Mutating a minibinder against a bacterial glyoxalase-family protein

The starting design is a helical, 81-residue minibinder, and its target is a bacterial glyoxalase/bleomycin resistance protein/dioxygenase.

Target sequence: MGSPFTTSGALSWHELTSNHCEDSITFYGEVFGWEFKTIHLGHGPYHIIENQGVAIGGITPNPCPKQTSHWTGYITVEDVDSVAIKAKSLGGELLYGPEDIPRVGRFCWIKDPQGAIIAAISYLKSAVDDDNKTV

Starting binder sequence: MSLESLIEKLREAIEKASEDQREVLKKIIDMLEKGTSKEEIFYFLEEHPEILDNFADNKNYYLIKFLYKYLNFFVIFYLIR

A model of the two together, with the target as the first chain:
């Protein structure tokens, strides 16, 4: 069994868009024992969620604070464009993408017919091959 | 894909935006087209949070979420490595 980044259908990343990131960090650190590593590669913080040394997701500021805080799951797929077409044919709506993420892969955000939101993502081989050796 | 795709979607958002939102979106597009630094665009976006809070359309909210990721250099790059 491969990593969730290479396993089709696996939930590979969990991203919290939070109105109060520091409070979320405190809450989830206490509830689940998660650890957090903050990265400042751009102009806003990104808080990597780590569980037992393994990165499982992130917490990012909500750009529109009147929108509620929410989790978005990212499902690994082989072909995001095919998934997007199939999702639309089944009554889903593309909220954004498919769109390339440089050096990472390709993704889209999907609203299902019941109003729930999920992401589909395909990872470039170069983005996932090094994970087995550097983590 | 990129800057051109992002600009196109921002222009589409203008067509449905309120007058105040339209001005902010036009400024963002102008800054992107002129090659304004991502840092400067990010600070401009941070000064106008109230305009973004009044979007009724989920697509516009997700467009702004993507813009934030774009301006932050898709930090997730280092998470997968």
């Amino acid at each position: 069994m491969g990593s969730p980044f290479t396993t089709s259908g696996a939930l590979s990343w969990h991203e919290l868009t939070s109105n109060h990131c520091e409070d979320s960090i405190t809450f989830y650190g206490e509830v689940f024992g998660w650890e957090f590593k903050t990265i400042h590669l751009g102009h806003g913080p990104y808080h990597i969620i780590e569980n037992q040394g393994v990165a499982i997701g992130g917490i990012t500021p909500n750009p529109c604070p009147k929108q509620t805080s929410h989790w978005t799951g990212y499902i690994t797929v082989e072909d995001v464009d095919s998934v997007a077409i199939k999702a639309k044919s089944l009554g889903g709506e593309l909220l954004y993408g498919p769109e390339d993420i440089p050096r990472v892969g390709r993704f889209c955000w999907i609203k299902d017919p019941q109003g729930a939101i999920i992401a589909a993502i395909s990872y470039l081989k170069s983005a996932v091959d090094d994970d087995n050796k550097t983590v | 894909m990129s800057l051109e795709s992002l600009i196109e979607k921002l222009r589409e958002a203008i067509e449905k935006a309120s007058e105040d939102q339209r001005e902010v979106l036009k400024k963002i597009i102008d800054m992107l087209e002129k090659g304004t630094s991502k840092e400067e665009i990010f600070y401009f976006l941070e000064e106008h949070p109230e305009i973004l809070d009044n979007f009724a359309d989920n697509k516009n909210y997700y467009l702004i979420k993507f813009l934030y990721k774009y301006l932050n250099f898709f930090v997730i790059f280092y998470l997968i490595r």

The binder lays helix 5 across the target's strands and the loop around target P63 and C64. Its hydrophobic tail reaches target W13, Y46 and V104, while helix 1 meets target Y96 and E99 and helix 3 meets target H43. All structures and outcomes here are computed, not measured, with each effect judged by comparing predicted interfaces. Each variant is built on and compared with the running best, initially the starting design. Residues are the binder's unless assigned to the target.

1. What happens with K9V, F42T and D53Q, in helices 1, 3 and 4? Result: The variant ranks lower. V9 and T42 still meet target Y96 and H43, and Q53 gains a hydrogen bond to the target's P63 backbone. Smaller side chains at 9 and 42 may cover their partners less well, but no mutation is isolated.

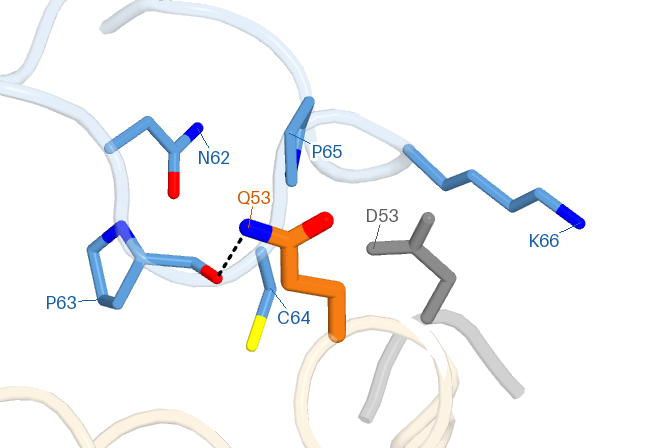
D53Q beside target P63, C64 and P65, with the old side chain gray, the new one orange and target residues blue. Only one of the repeated predictions is pictured each time, with dashes for its possible hydrogen bonds; the description keeps to bonds found in a majority of the models.

2. How does D53S fare with the tail mutations I80L and R81Q? Result: The rank is essentially unchanged. S53 only grazes target K66, as the aspartate did. L80 settles against target F5 and Y123, while position 81 loses a marginal contact and L63 leaves target Y96.

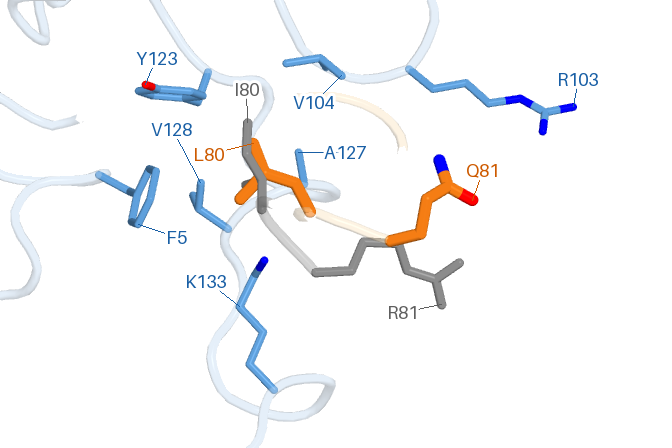
I80L and R81Q near target F5, Y123 and A127.

3. What about F55Y in helix 4, with K59Q and I64M in helix 5? Result: Affinity is expected to fall. Q59 trades a salt bridge with target E93 for hydrogen bonds, M64 only brushes target P63 and C64, and Y55 has no lasting contact. Either the lost charge pair or the looser packing could contribute.

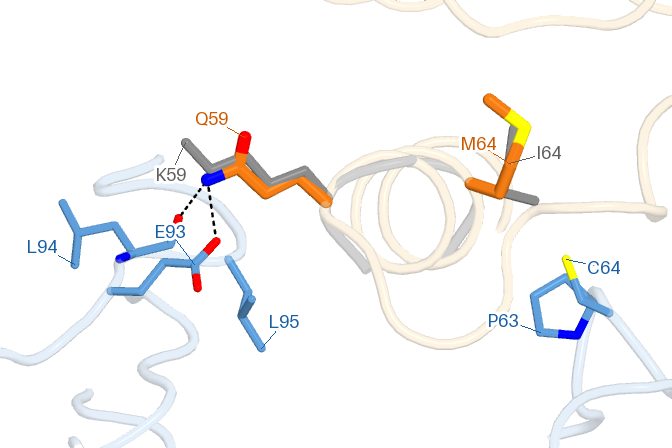
K59Q and I64M with target E93, L95, P63 and C64.

4. What does K69H do in helix 5? Result: Predicted affinity holds about steady. Histidine replaces the salt bridge to target E15 with a hydrogen bond and still lies against target W109. A polar partner for the glutamate appears sufficient, even without a full charge.

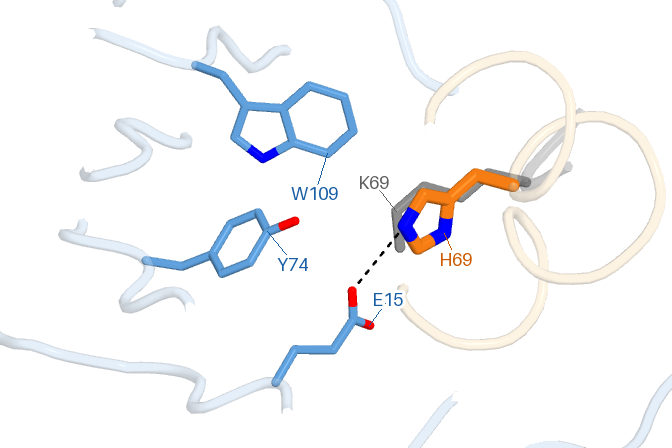
K69H with target E15 and W109.

5. And K65H, one helical turn away? Result: This is expected to reduce affinity sharply. The lysine hydrogen-bonds to target T17 and H70 and rests against target W109, whereas the variant cannot be placed reliably. A short, rigid histidine probably cannot reproduce that reach.

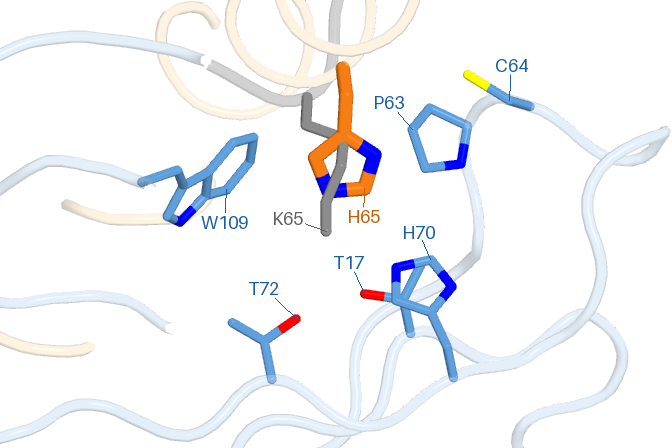
K65H among target T17, H70 and W109.

6. What follows from F42L in helix 3, with D53E and F55N in helix 4? Result: The variant ranks far lower, and its binding position is uncertain. F42 had lain against target H43, while the other two only skimmed target K66 and Q67. Removing two aromatic rings might unsettle the binder's own fold, but these light contacts offer little explanation.

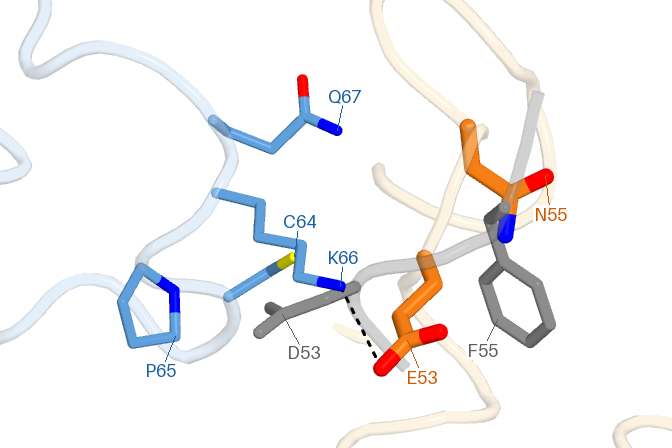
D53E and F55N near target K66 and Q67.

7. How do Y43F in helix 3, Y68F in helix 5 and F74L in the tail fare? Result: Predicted affinity drops steeply, with no dependable placement. Y68 had covered target P63, F74 had covered target I101 and P102, and Y43 had no lasting contact. Aromatic rings stack well on proline, so losing the ring at 74 may matter, as may the two lost hydroxyls.

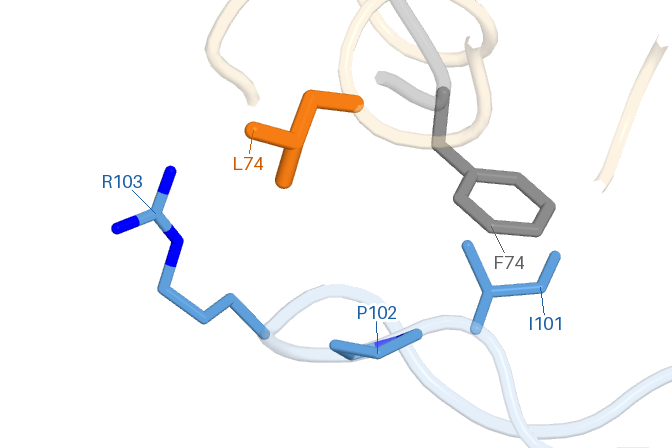
F74L beside target I101 and P102.

8. What about Y61W and N72L in helix 5, with F77W in the tail? Result: The design ranks far lower and finds no clear binding position. Y61 had hydrogen-bonded to target N62, N72 to the backbone of target H43 and G44, and F77 had touched target V104. Leucine's side chain cannot form hydrogen bonds, and the tryptophans may crowd their sites.

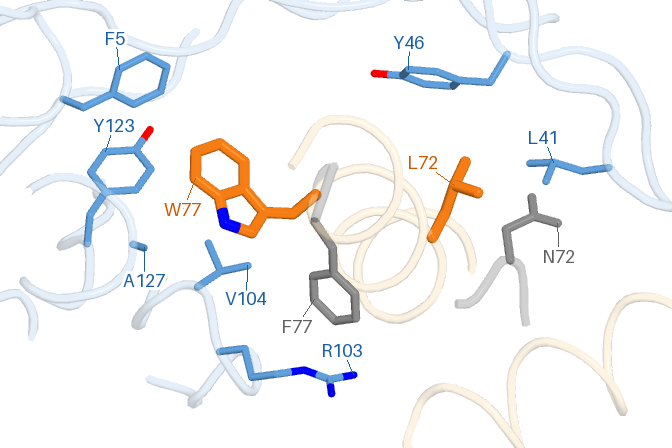
F77W and N72L near target V104, L41 and Y46.

9. What comes of Y62L and K65L in helix 5, plus F77M? Result: A large loss of affinity is expected, and the docking is unreliable. Y62 had spanned target L95, W109 and I117, a broad patch for a leucine to cover. L65 cannot supply lysine's hydrogen bonds, echoing K65H, though M77 may also contribute.

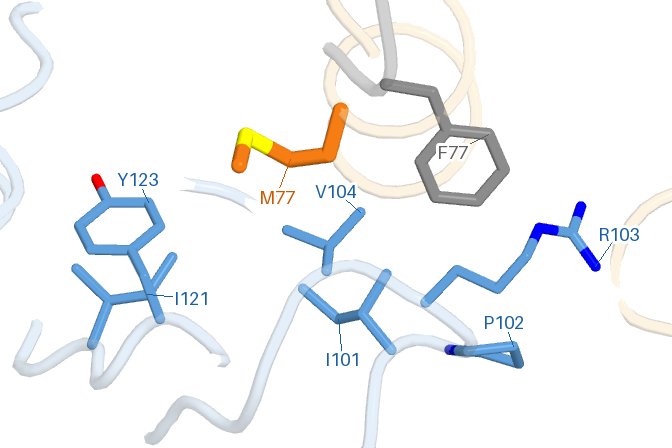
F77M near target I101, V104 and I121.

10. How does the binder take L6Q in helix 1, Y43N in helix 3 and I80W in the tail? Result: It ranks far lower, without a trustworthy placement. The original residues make at most glancing target contacts, which do not explain the drop. Polar replacements at 6 and 43 might disturb the binder's own packing.

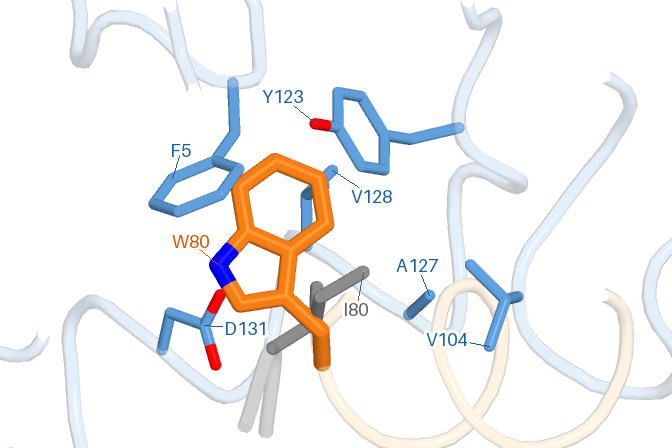
I80W, overlaid on the earlier design's pose, near target F5, Y123 and A127.

11. What does F73G do at the start of the tail? Result: It is expected to enhance affinity, and becomes the running best. The phenylalanine only brushed target L41 and G42, and glycine makes no lasting contact. Elsewhere, A56 gains contacts with target C64 and Q67, and K59 with the target's L94 backbone, while L63 leaves target Y96. A flexible hinge may let the binder seat better.

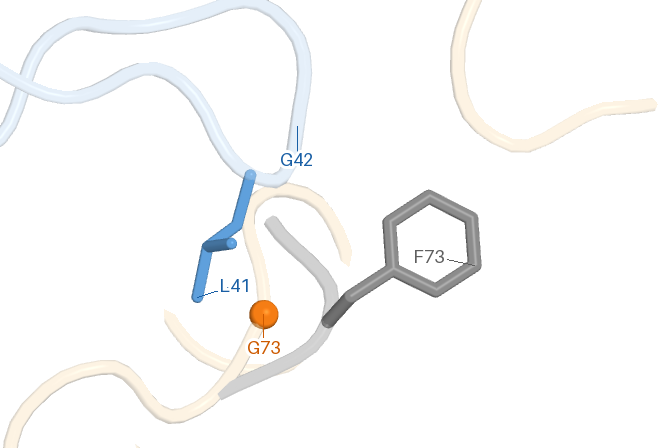
F73G beside target L41 and G42.

12. What happens with E4K in helix 1, N58D before helix 5 and the reversal G73F? Result: The variant ranks lower. D58 gains a salt bridge to target K111 and K4 stays clear of the interface, but D53, N54 and A56 lose contacts with target K66 and C64. This fits a preference for glycine at 73, without isolating it.

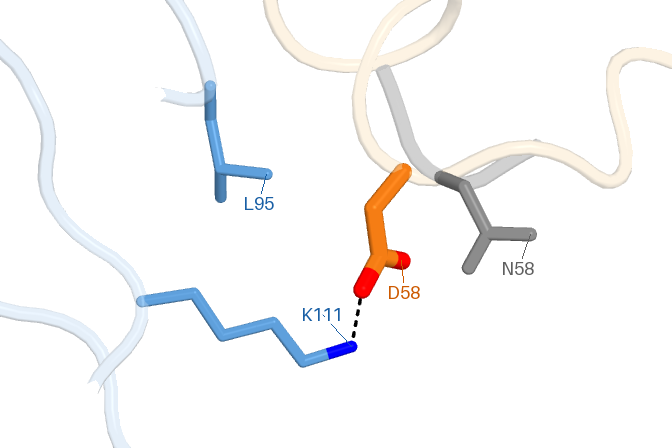
N58D with target L95 and K111.

13. What is the effect of I64T in helix 5? Result: It is expected to reduce affinity. Threonine still touches target P63 and C64, but is smaller and more polar. Together with the looser methionine in variant 3, this suggests that the patch prefers isoleucine's branched, nonpolar shape.

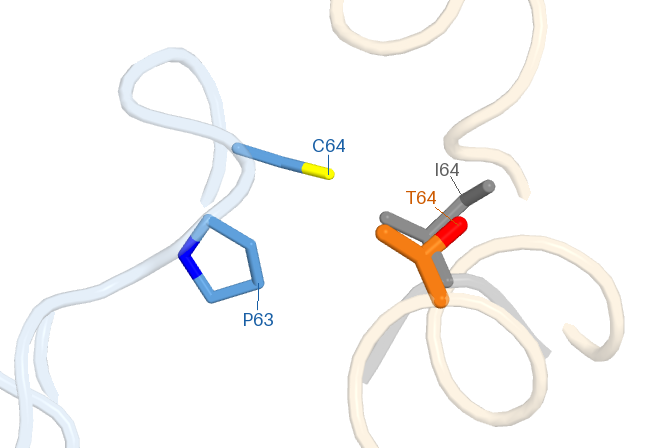
I64T against target P63 and C64.

14. What about the loop mutation A56G, with K65R and N72H in helix 5? Result: Predicted affinity falls a long way. G56 loses target C64 and Q67, and H72 loses hydrogen bonds to the backbone of target G42 and G44. R65 hydrogen-bonds to target H70 and T72 and still meets target W109, so arginine itself cannot be clearly blamed.

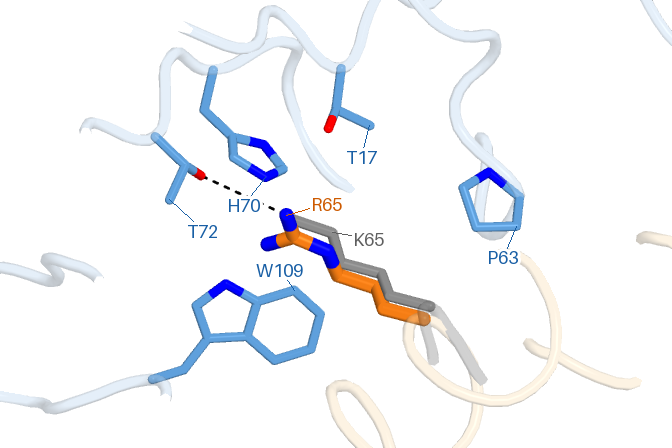
K65R among target H70, T72 and W109.

15. How do V75A, I76G and R81Q fare in the tail? Result: The variant ranks higher and becomes the running best. A75 keeps target L41 and Y46 but gives up target I39, G76 stays marginal, and Q81 makes no lasting contact. Elsewhere, N58 gains hydrogen bonds to target E93 and K111, and F66 reaches target I101. A slimmer tail may ease the overall fit, though the mutations are not separated.

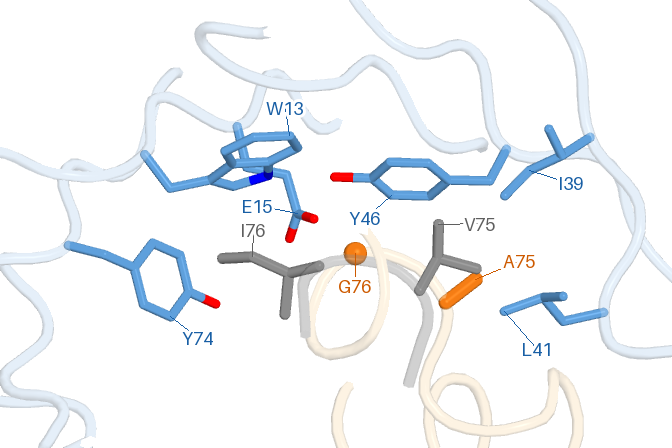
V75A and I76G near target W13, L41 and Y46.

16. What does P49Q do in helix 4? Result: The rank hardly moves. Glutamine reaches target P65, where proline had no lasting contact, but this peripheral touch seems to add little.

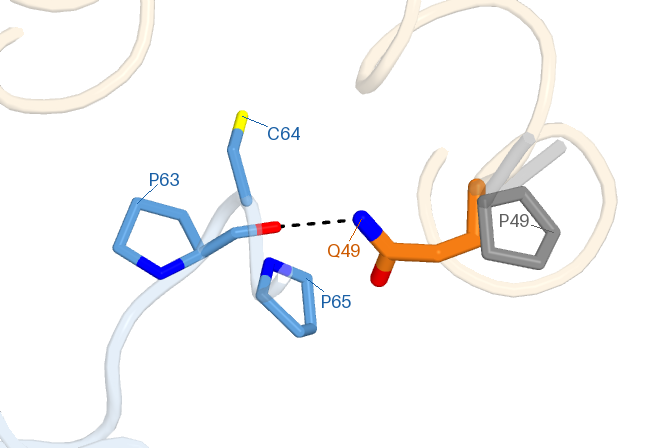
P49Q near target P65.

17. And I80L alone, in the tail? Result: No real change in affinity is expected. Leucine gains contact with target F5 and W13, perhaps too near the flexible chain end to count for much.

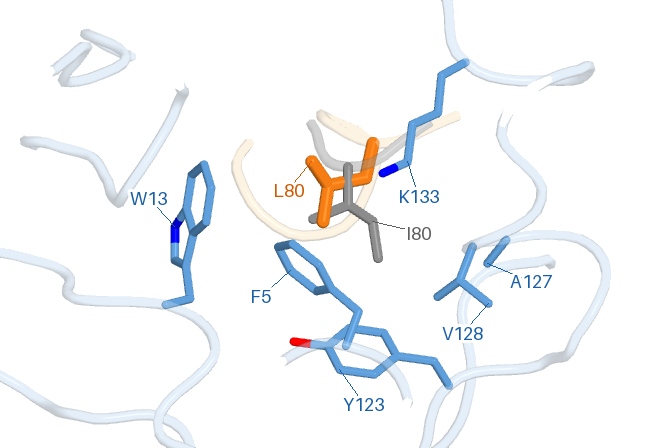
I80L near target F5 and W13.

18. What if P49Q, D53S and I80L are combined? Result: The variant ranks about level. Q49 hydrogen-bonds to the target's P63 backbone, S53 preserves the contacts with target C64 and K66, and L80 meets target F5, W13 and Y123. Meanwhile S2 and S5 lose target E99 and A56 loses target C64, so gains and losses may cancel.

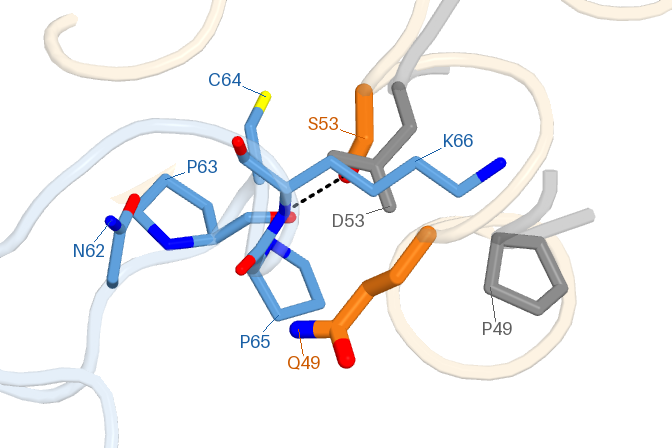
D53S and P49Q along target P63 to K66.

The best design overall is variant 15, carrying F73G, V75A, I76G and R81Q. It ranks far higher than the start, and its interface is predicted with confidence.

Final binder sequence: MSLESLIEKLREAIEKASEDQREVLKKIIDMLEKGTSKEEIFYFLEEHPEILDNFADNKNYYLIKFLYKYLNGFAGFYLIQ

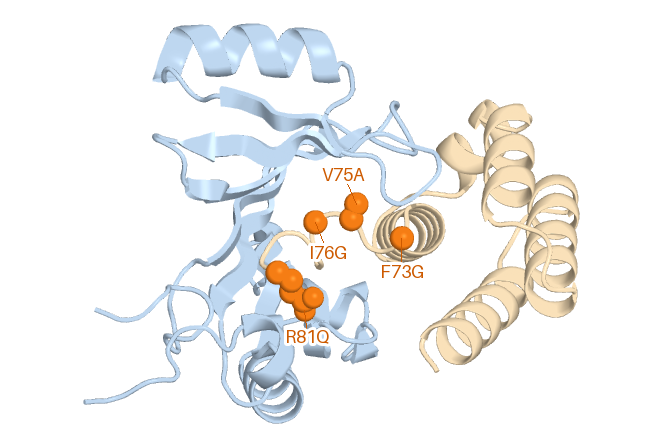
The final complex, with the target pale blue, the binder pale orange and side chains that differ from the start as orange spheres.

The predictions favor a binder anchored by helix 5. Single mutations support lysine at 65, reaching target T17, H70 and W109, and isoleucine at 64, against target P63 and C64. Position 69, facing target E15, accepts lysine or histidine. Less direct evidence favors keeping Y61 and Y68 against the target's P63 loop, Y62 and F66 over its hydrophobic strand surface, and N72 bonded to the backbone around target G44.

In the tail, the predictions favor glycine at 73 and, tested only as a group with Q81, small residues at 75 and 76. The aromatic F74 and F77 stay, covering the area around target I101, P102 and V104. The changes to avoid are histidine at 65, threonine at 64 and probably renewed bulk at 73, while extra contacts at 49 and 80 bring no predicted gain.